Side-chain replacements in an antibody against a HicA family toxin

The target is a HicA family addiction module toxin from an Actinomycetes bacterium, or possibly one domain of it: MVDPRFPSMKAKQLRRVIDRLGYVRARKGSGSHQTLKAPGRPTIVWAHHDGATLAPGLVHAVLCKQIGLDVEEALALLSKKGR

The starting binder is an antibody Fv: VH: QVQLVQSGAEVKKPGSSVKVSCKASGGSSDDILIGWVRQAPGQGLEWVGSVIIVTGRTNYARKFQGRVTITADKSSNIAYMELTSLRFEDTAVYYCARFDLGEQSSPDGYTSAFLDVWGQGTTVTVSS VL: QSALTQPPSASGSPGQSVTISCTGTYNDIGKRNYVSWYQQHAGKVPKLMIFEVSKRPSGVPDRFSGSKSGNTASLTVSGLQAEDEADYYCSSLQGPYQIYVFGGGTKLTVL

In silico complex, binder last:
Amino acid sequence: MVDPRFPSMKAKQLRRVIDRLGYVRARKGSGSHQTLKAPGRPTIVWAHHDGATLAPGLVHAVLCKQIGLDVEEALALLSKKGR
Amino acid sequence: QVQLVQSGAEVKKPGSSVKVSCKASGGSSDDILIGWVRQAPGQGLEWVGSVIIVTGRTNYARKFQGRVTITADKSSNIAYMELTSLRFEDTAVYYCARFDLGEQSSPDGYTSAFLDVWGQGTTVTVSS
Amino acid sequence: QSALTQPPSASGSPGQSVTISCTGTYNDIGKRNYVSWYQQHAGKVPKLMIFEVSKRPSGVPDRFSGSKSGNTASLTVSGLQAEDEADYYCSSLQGPYQIYVFGGGTKLTVL
């Protein structure tokens, strides 16, 4: 069961959160897959179109399973707006 | 192929600010990370912070948080480092360097980072 | 949060091997493979010699090698030559904020 504090959100919104962790596109690409890298973080593959709505469980999986943040780190990151 | 060329030496008074530029040329990647490293006379290398030129996103060493601003102009591929409220101990050579991301070679999937191309350095002297 | 610790100096005669240590914490060195080594001759810019603990960039002689054991990384220079006289710095990414850090540097003297 995912922590109920995890929201659903558009993929574009989660991508902005990921970018704040320092992720960059590692290679030029076409199509729906992007390899993202950040210093000292796991490489991830981003394949969600901007308009997709991501369920809370997927938001949690991206931030905590793929990227490896602790739940409290992930929630703090999601609560920051604009800055 | 990548080259980093920095702005010239600066002499500044305590309490003032300095802005050093770093122009990246010759690369084929759109996502260039520029790191800033300083070296005071007779001292070691010290990390200041970084910027991703295309996005402008920064990461600052805690020691410099609040006094440093690192920016980028993506149209010209120039990164800037500005240090404010200068002190005598800020006298140093300031290097920019390209922050290369290692290929996925580790079983754990974690990305390394290392400085494979260095600018020539910019001497900043803080003197009254 | 801890700095990476290097001996301030090391020395060897031509043809010998010298090892320079770089000690940090589990989160700085032991957990991941982020250690790099930089060579700096007097008055020159630093040059990357080793990345990802043990990898050598193109153009760096194979007498430079890197390793780690636990929380200590090592740079070994074999077949020591006069031109190897320089300052050597280790570096890593310091968690959890992924801040890049350097060791204090080691002055290598060739006798």
């Amino acid at each position: 069961m995912v922590d109920p504090r995890f929201p659903s959100m558009k993929a574009k919104q989660l991508r902005r959160v990921i970018d704040r962790l320092g992720y960059v596109r590692a290679r030029k690409g076409s199509g729906s897959h992007q390899t993202l890298k950040a210093p000292g973080r796991p490489t991830i593959v981003w394949a969600h179109h901007d308009g997709a709505t991501l369920a809370p469980g997927l938001v949690h999986a991206v931030l905590c399973k793929q990227i490896g943040l602790d739940v409290e780190e992930a929630l703090a990151l999601l609560s920051k707006k604009g800055r | 192929q990548v080259q980093l060329v920095q702005s010239g030496a600066e002499v500044k008074k305590p309490g003032s600010s300095v802005k050093v530029s770093c122009k990246a040329s010759g690369g084929s990647s759109d996502d260039i990370l520029i790191g800033w490293v300083r070296q005071a006379p007779g001292q070691g290398l010290e990390w200041v912070g970084s910027v991703i030129i295309v996005t402008g996103r920064t990461n600052y060493a805690r020691k410099f948080q609040g006094r440093v601003t690192i920016t980028a102009d993506k149209s010209s591929n120039i990164a800037y480092m500005e240090l404010t409220s200068l002190r005598f101990e800020d006298t140093a050579v300031y290097y920019c360097a390209r922050f290369d991301l290692g290929e996925q070679s580790s079983p754990d999937g974690y990305t390394s980072a290392f400085l494979d191309v260095w600018g020539q350095g910019t001497t900043v002297t803080v003197s009254s | 949060q801890s700095a990476l610790t290097q001996p301030p100096s090391a020395s060897g005669s031509p043809g010998q091997s010298v090892t320079i240590s770089c000690t940090g914490t589990y989160n700085d060195i032991g957990k991941r493979n982020y250690v790099s080594w930089y060579q700096q001759h007097a008055g020159k810019v630093p040059k990357l010699m080793i990345f990802e603990v043990s990898k050598r960039p193109s153009g760096v002689p194979d007498r430079f090698s890197g390793s780690k054991s636990g929380n200590t990384a090592s740079l070994t220079v074999s077949g020591l030559q006069a031109e190897d006289e320089a300052d050597y710095y280790c570096s890593s990414l310091q968690g959890p904020y992924q801040i890049y850090v350097f060791g204090g540097g080691t002055k290598l003297t060739v006798l």

The site consists mostly of target loops, around V24 and from K37 to T43, with a helix contributing R20. Binder residues carry the prefix VH or VL, unprefixed residues belong to the target, and numbering is sequential along each chain. Nothing here is measured: all structures and effects on binding are computed.

Is the VH L33I+R57Y variant expected to keep, gain or lose binding? It is likely to gain. In CDR-H1, the leucine at VH 33 touches V24 and P39, while the isoleucine touches only V24 in this model. In CDR-H2, tyrosine takes over the arginine's contact with R20, and elsewhere VH D31 gains a salt bridge to R25. Removing a positive charge beside R20 plausibly helps, although this round cannot separate the two replacements. The variant becomes the running best.

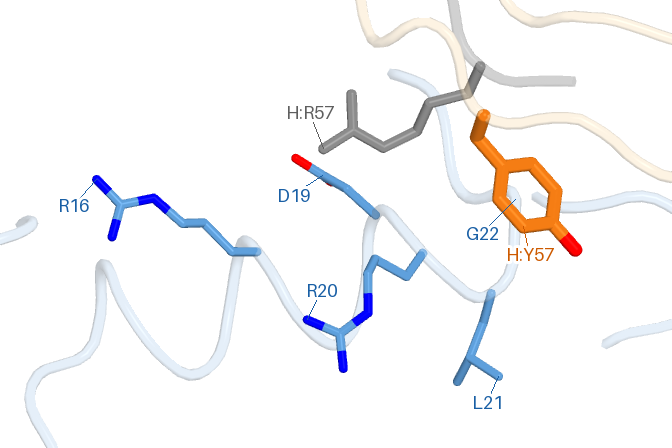
VH R57Y beside target D19, R20 and G22, with the old side chain gray, the new one orange and target residues blue. Dashes in these pictures mark polar contacts in a single prediction; a bond that most other predictions lack is treated as absent in the text.

Is VH S105D a gain-of-affinity replacement? No, predicted affinity is about unchanged. This CDR-H3 serine has no consistent contact with the target, and aspartate only grazes K37. The charges are complementary, but so slight an encounter apparently adds little. The running best stays.

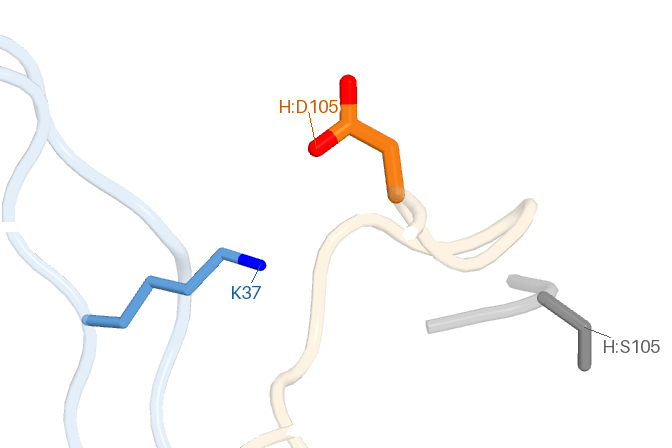
VH S105D near target K37, with the old binder laid onto the new pose.

Is the binder worse after VH Y57A+VL L93I? No, it is predicted to bind better. Alanine gives up the tyrosine's packing against R20 and only brushes D19 and R20, so a ring seems unnecessary there. In CDR-L3, isoleucine retains the leucine's contact with P39 and also reaches G40. Its branch near the backbone may suit this turn of the target, though either replacement could account for the gain. Both enter the running best.

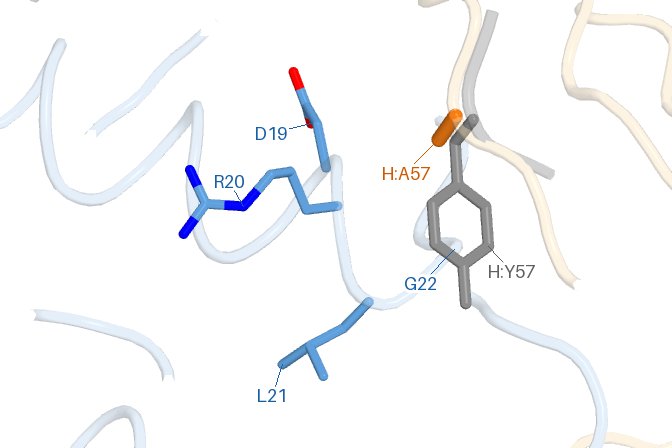
VH Y57A beside target D19, R20, L21 and G22.

How would binding shift with VH I52L+VL Y34R? It would likely weaken greatly. In the running best, VH I52 in CDR-H2 rests against G22 and V24, and VL Y34 in CDR-L1 lies against G40. The variant cannot be placed on the target with confidence, so there are no new contacts to interpret. Leucine moves a branch point, and arginine replaces a flat ring with a positive charge near an already basic loop. Either might spoil the fit, and neither is kept.

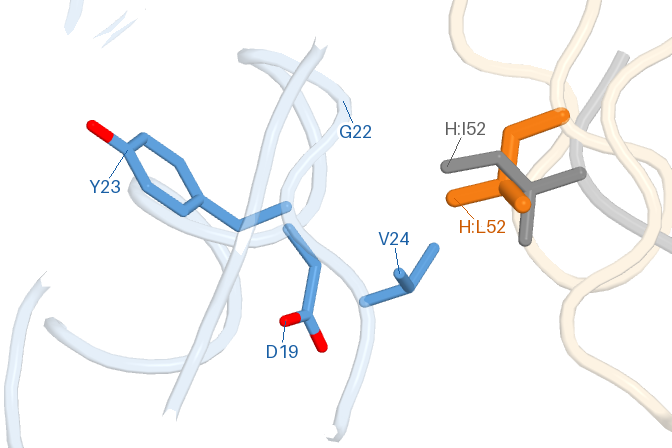
VH I52L with target G22, Y23 and V24.

Would VH A113I+VL I93S make a stronger or a weaker candidate? Far weaker, the prediction suggests. VH A113 in CDR-H3 and VL I93 both touch P39, with the latter also covering G40. The variant has no reliable modelled pose. A larger residue may crowd the proline from one side while a small, polar serine uncovers it on the other, but their separate effects are unknown. The pair is discarded.

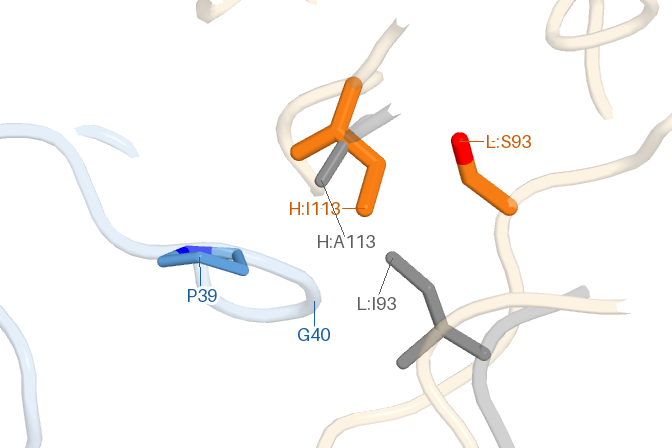
VH A113I+VL I93S around target P39 and G40.

Is binding preserved, improved or reduced when VH S105D is tried on the present running best? It is predicted to be preserved. This time aspartate forms a salt bridge with K37, where serine has no lasting contact. A salt bridge can repay little more than the cost of taking its charges out of water, which may explain the lack of benefit. Serine stays.

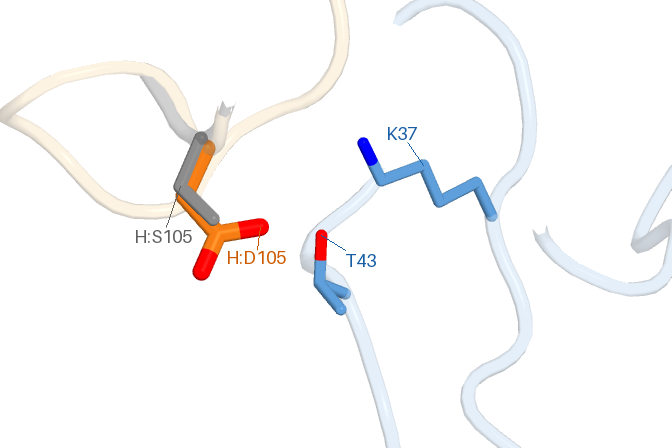
VH S105D with target K37 and T43.

Should we expect VH I52V to keep, gain or lose binding? It is likely to gain. Valine maintains the isoleucine's contacts with G22 and V24, and nearby VH A57 now settles against R20. Valine has the same branching near the backbone but one carbon fewer, which may let CDR-H2 sit more snugly. This replacement is made alone, so the credit is its own, and it joins the running best.

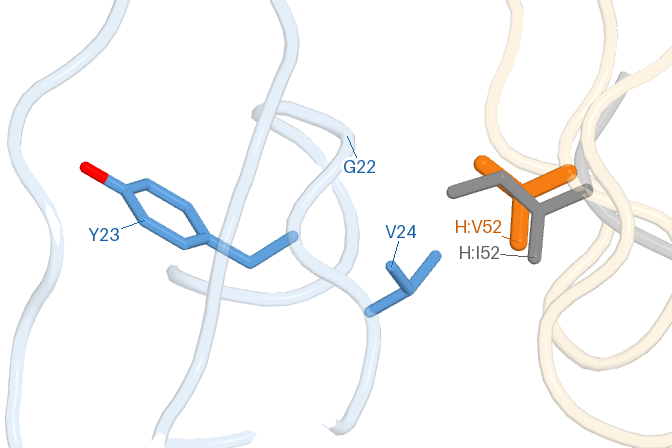
VH I52V against target G22, Y23 and V24.

Does VH E103D+VL Y97T raise affinity? No, the computed affinity is much the same. The CDR-H3 glutamate skims R27 and K37, and the shorter aspartate skims only K37. In CDR-L3, threonine loses the tyrosine's faint contacts with R41 and E73, while VL Q98 gains a hydrogen bond to R41. Both replaced positions appear peripheral, and the running best is unchanged.

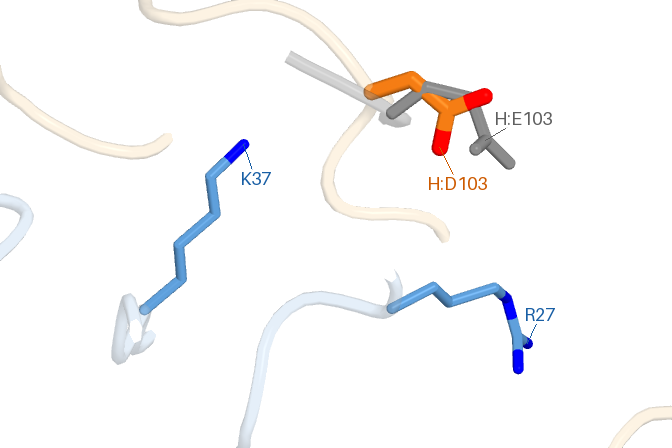
VH E103D near target R27 and K37.

Does VL I93E+Y97E leave a worse binder than the running best? Yes, it is predicted to bind far worse. Glutamate at VL 93 trades nonpolar packing on P39 and G40 for a hydrogen bond to the G40 backbone, and glutamate at VL 97 finds no stable partner. VL Y34 also loses G40. New contacts from VH E103 to K37 and from VH Y110 to G40 do not make up the difference. Since VL 97 has already tolerated threonine, a charge against the proline is the likelier cause, although an acid near E73 could contribute. Neither replacement is retained.

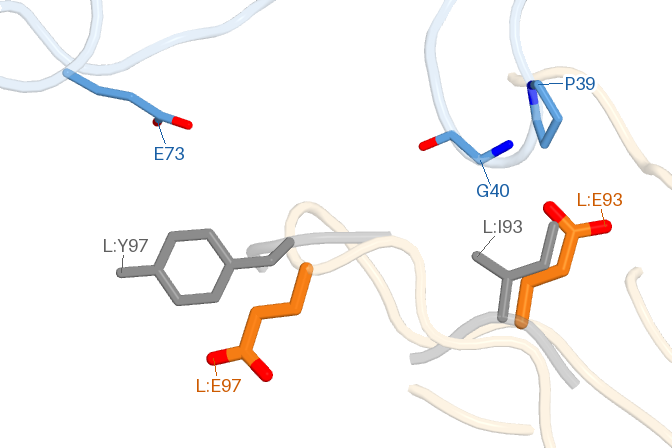
VL I93E+Y97E with target P39, G40 and E73.

What would happen to binding with VH D31R+G102S? It would probably not shift. VH D31 in CDR-H1 lies against V24 and R25 and hydrogen bonds to the R25 backbone, whereas arginine makes only glancing contact with V24, R25 and A26. In CDR-H3, serine loses the glycine's backbone hydrogen bond to K37. VH F99 gains contact with P39 and might compensate, but the contacts do not clearly explain why these losses cost so little. The running best stands.

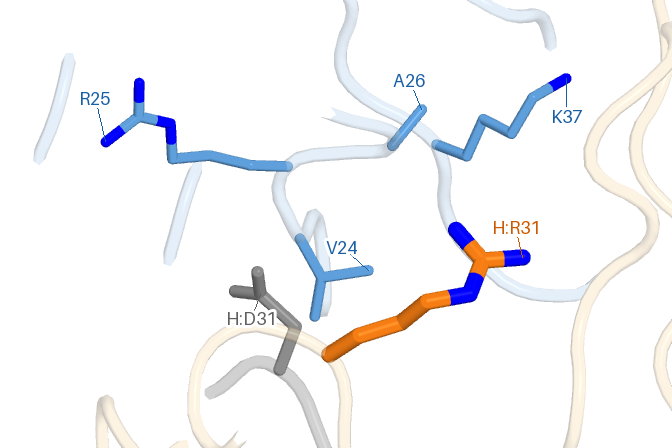
VH D31R near target V24, R25 and A26.

Is VH I33A+G109A a stronger or a weaker candidate? Much weaker, according to the model. In the running best, VH I33 spans V24 and P39, but alanine scarcely reaches P39. In CDR-H3, VH 109 still hydrogen bonds through its backbone to T43 after becoming alanine. The pose shifts, VH D31 loses V24, and VL Q98 gains a hydrogen bond to the G40 backbone. Lost nonpolar bulk at VH 33 is a plausible cause, though it is not tested alone. The pair is dropped.

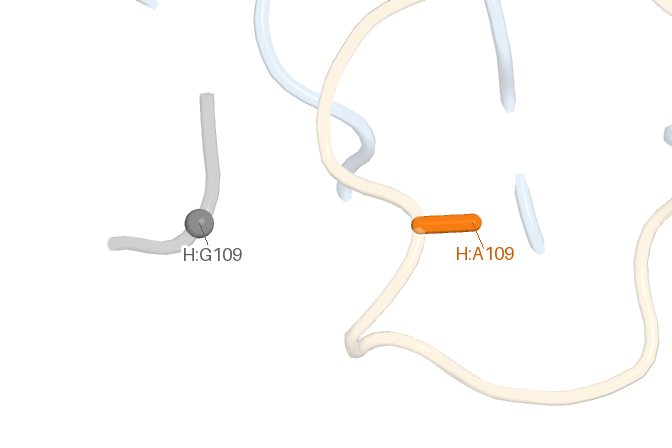
VH G109A, with the old binder laid onto the new pose and no target residue close enough to be drawn.

Is binding preserved, improved or reduced following VH A57W+E103Y? It is predicted to be reduced. Where alanine touches only R20, tryptophan spreads across R20, L21 and G22 and hydrogen bonds to the R20 backbone. However, VH V52 loses G22, so the large ring may be displacing a useful neighbor. Tyrosine at VH 103 only grazes K37 and removes a negative charge near K37 and R27, which could also matter. The running best is retained.

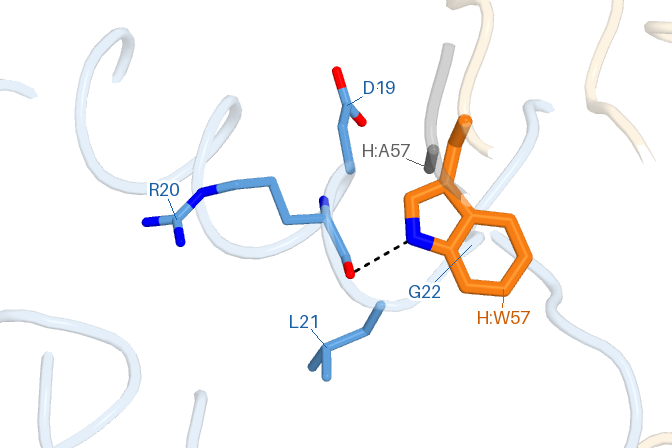
VH A57W alongside target D19, R20, L21 and G22.

Is VH Q104A+G109I likely to keep, gain or lose binding? It is expected to keep it. Within CDR-H3, alanine loses the glutamine's backbone hydrogen bond to K37, while isoleucine preserves the backbone pairing with T43 and adds contact with P42. The effects may cancel, or both may be small. Room for isoleucine at VH 109 also suggests that VH I33A drove the previous loss involving that position. Neither replacement is carried forward.

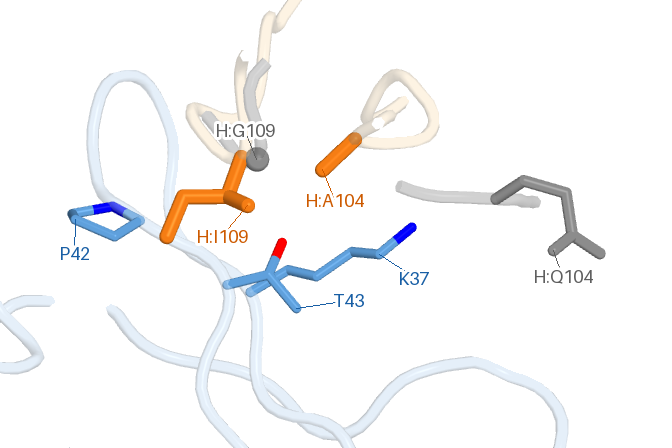
VH Q104A+G109I with target K37, P42 and T43.

Does VH A57R increase affinity? No, it reduces predicted affinity. Restoring the starting arginine keeps contact with R20 but brings two positive charges close together, where alanine packs without any charge. Repulsion is the natural inference, and it fits the gain in the opening round, when this arginine is removed. Alanine stays.

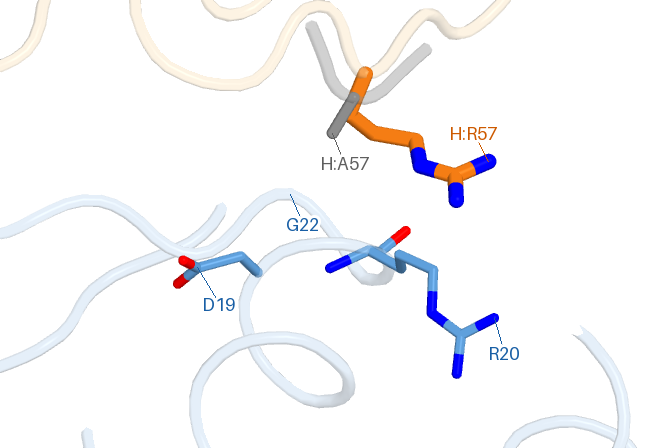
VH A57R with target D19, R20 and G22.

Is the binder worse after VH L101G? Yes, it is predicted to bind worse. This CDR-H3 leucine packs against K37 and P39, while glycine leaves only a faint contact with K37. The leucine probably serves to cover the proline ring and the lysine's hydrocarbon stem, and glycine may also loosen the loop. Leucine is kept.

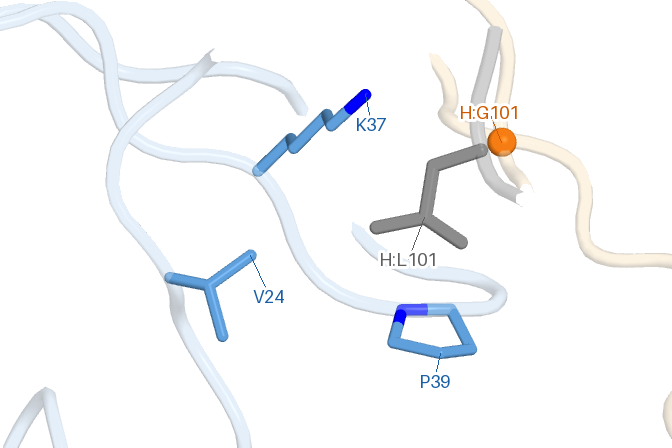
VH L101G with target V24, K37 and P39.

The best design overall is the one from the VH I52V round. It carries VH L33I+I52V+R57A and VL L93I, has a confidently modelled interface, and is predicted to bind far better than the start.

Its sequence is: VH: QVQLVQSGAEVKKPGSSVKVSCKASGGSSDDIIIGWVRQAPGQGLEWVGSVVIVTGATNYARKFQGRVTITADKSSNIAYMELTSLRFEDTAVYYCARFDLGEQSSPDGYTSAFLDVWGQGTTVTVSS VL: QSALTQPPSASGSPGQSVTISCTGTYNDIGKRNYVSWYQQHAGKVPKLMIFEVSKRPSGVPDRFSGSKSGNTASLTVSGLQAEDEADYYCSSIQGPYQIYVFGGGTKLTVL

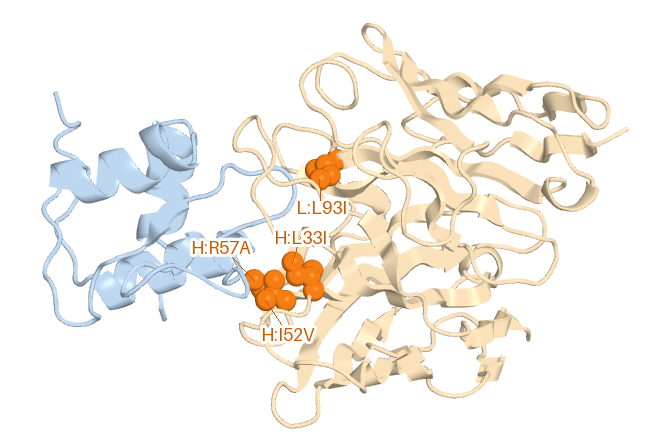
The whole final complex, with the target pale blue, the binder pale orange and side chains that differ from the start as orange spheres.

The predictions favor close nonpolar packing around target V24, P39 and G40. VH L101 has direct support from a single replacement. Paired replacements suggest keeping isoleucine at VH 33 and VL 93, alanine at VH 113 and tyrosine at VL 34. Against G22 and V24, compact valine is preferred at VH 52, and beside R20, small, neutral alanine suits VH 57. In CDR-H3, VH G109 and VH T111 pair backbone to backbone with T43, G40 and R41, and VH Y110 covers R41 and P42, although VH 110 and VH 111 are never varied.

The predictions argue against a positive charge at VH 57 and against stripping the side chain from VH 101. Less certainly, they disfavor tryptophan at VH 57, alanine at VH 33, and polar or charged residues at VL 93. An added salt bridge from VH 105 to K37 brings no computed gain, so a well-fitted nonpolar center appears to matter more here than extra contacts at the rim.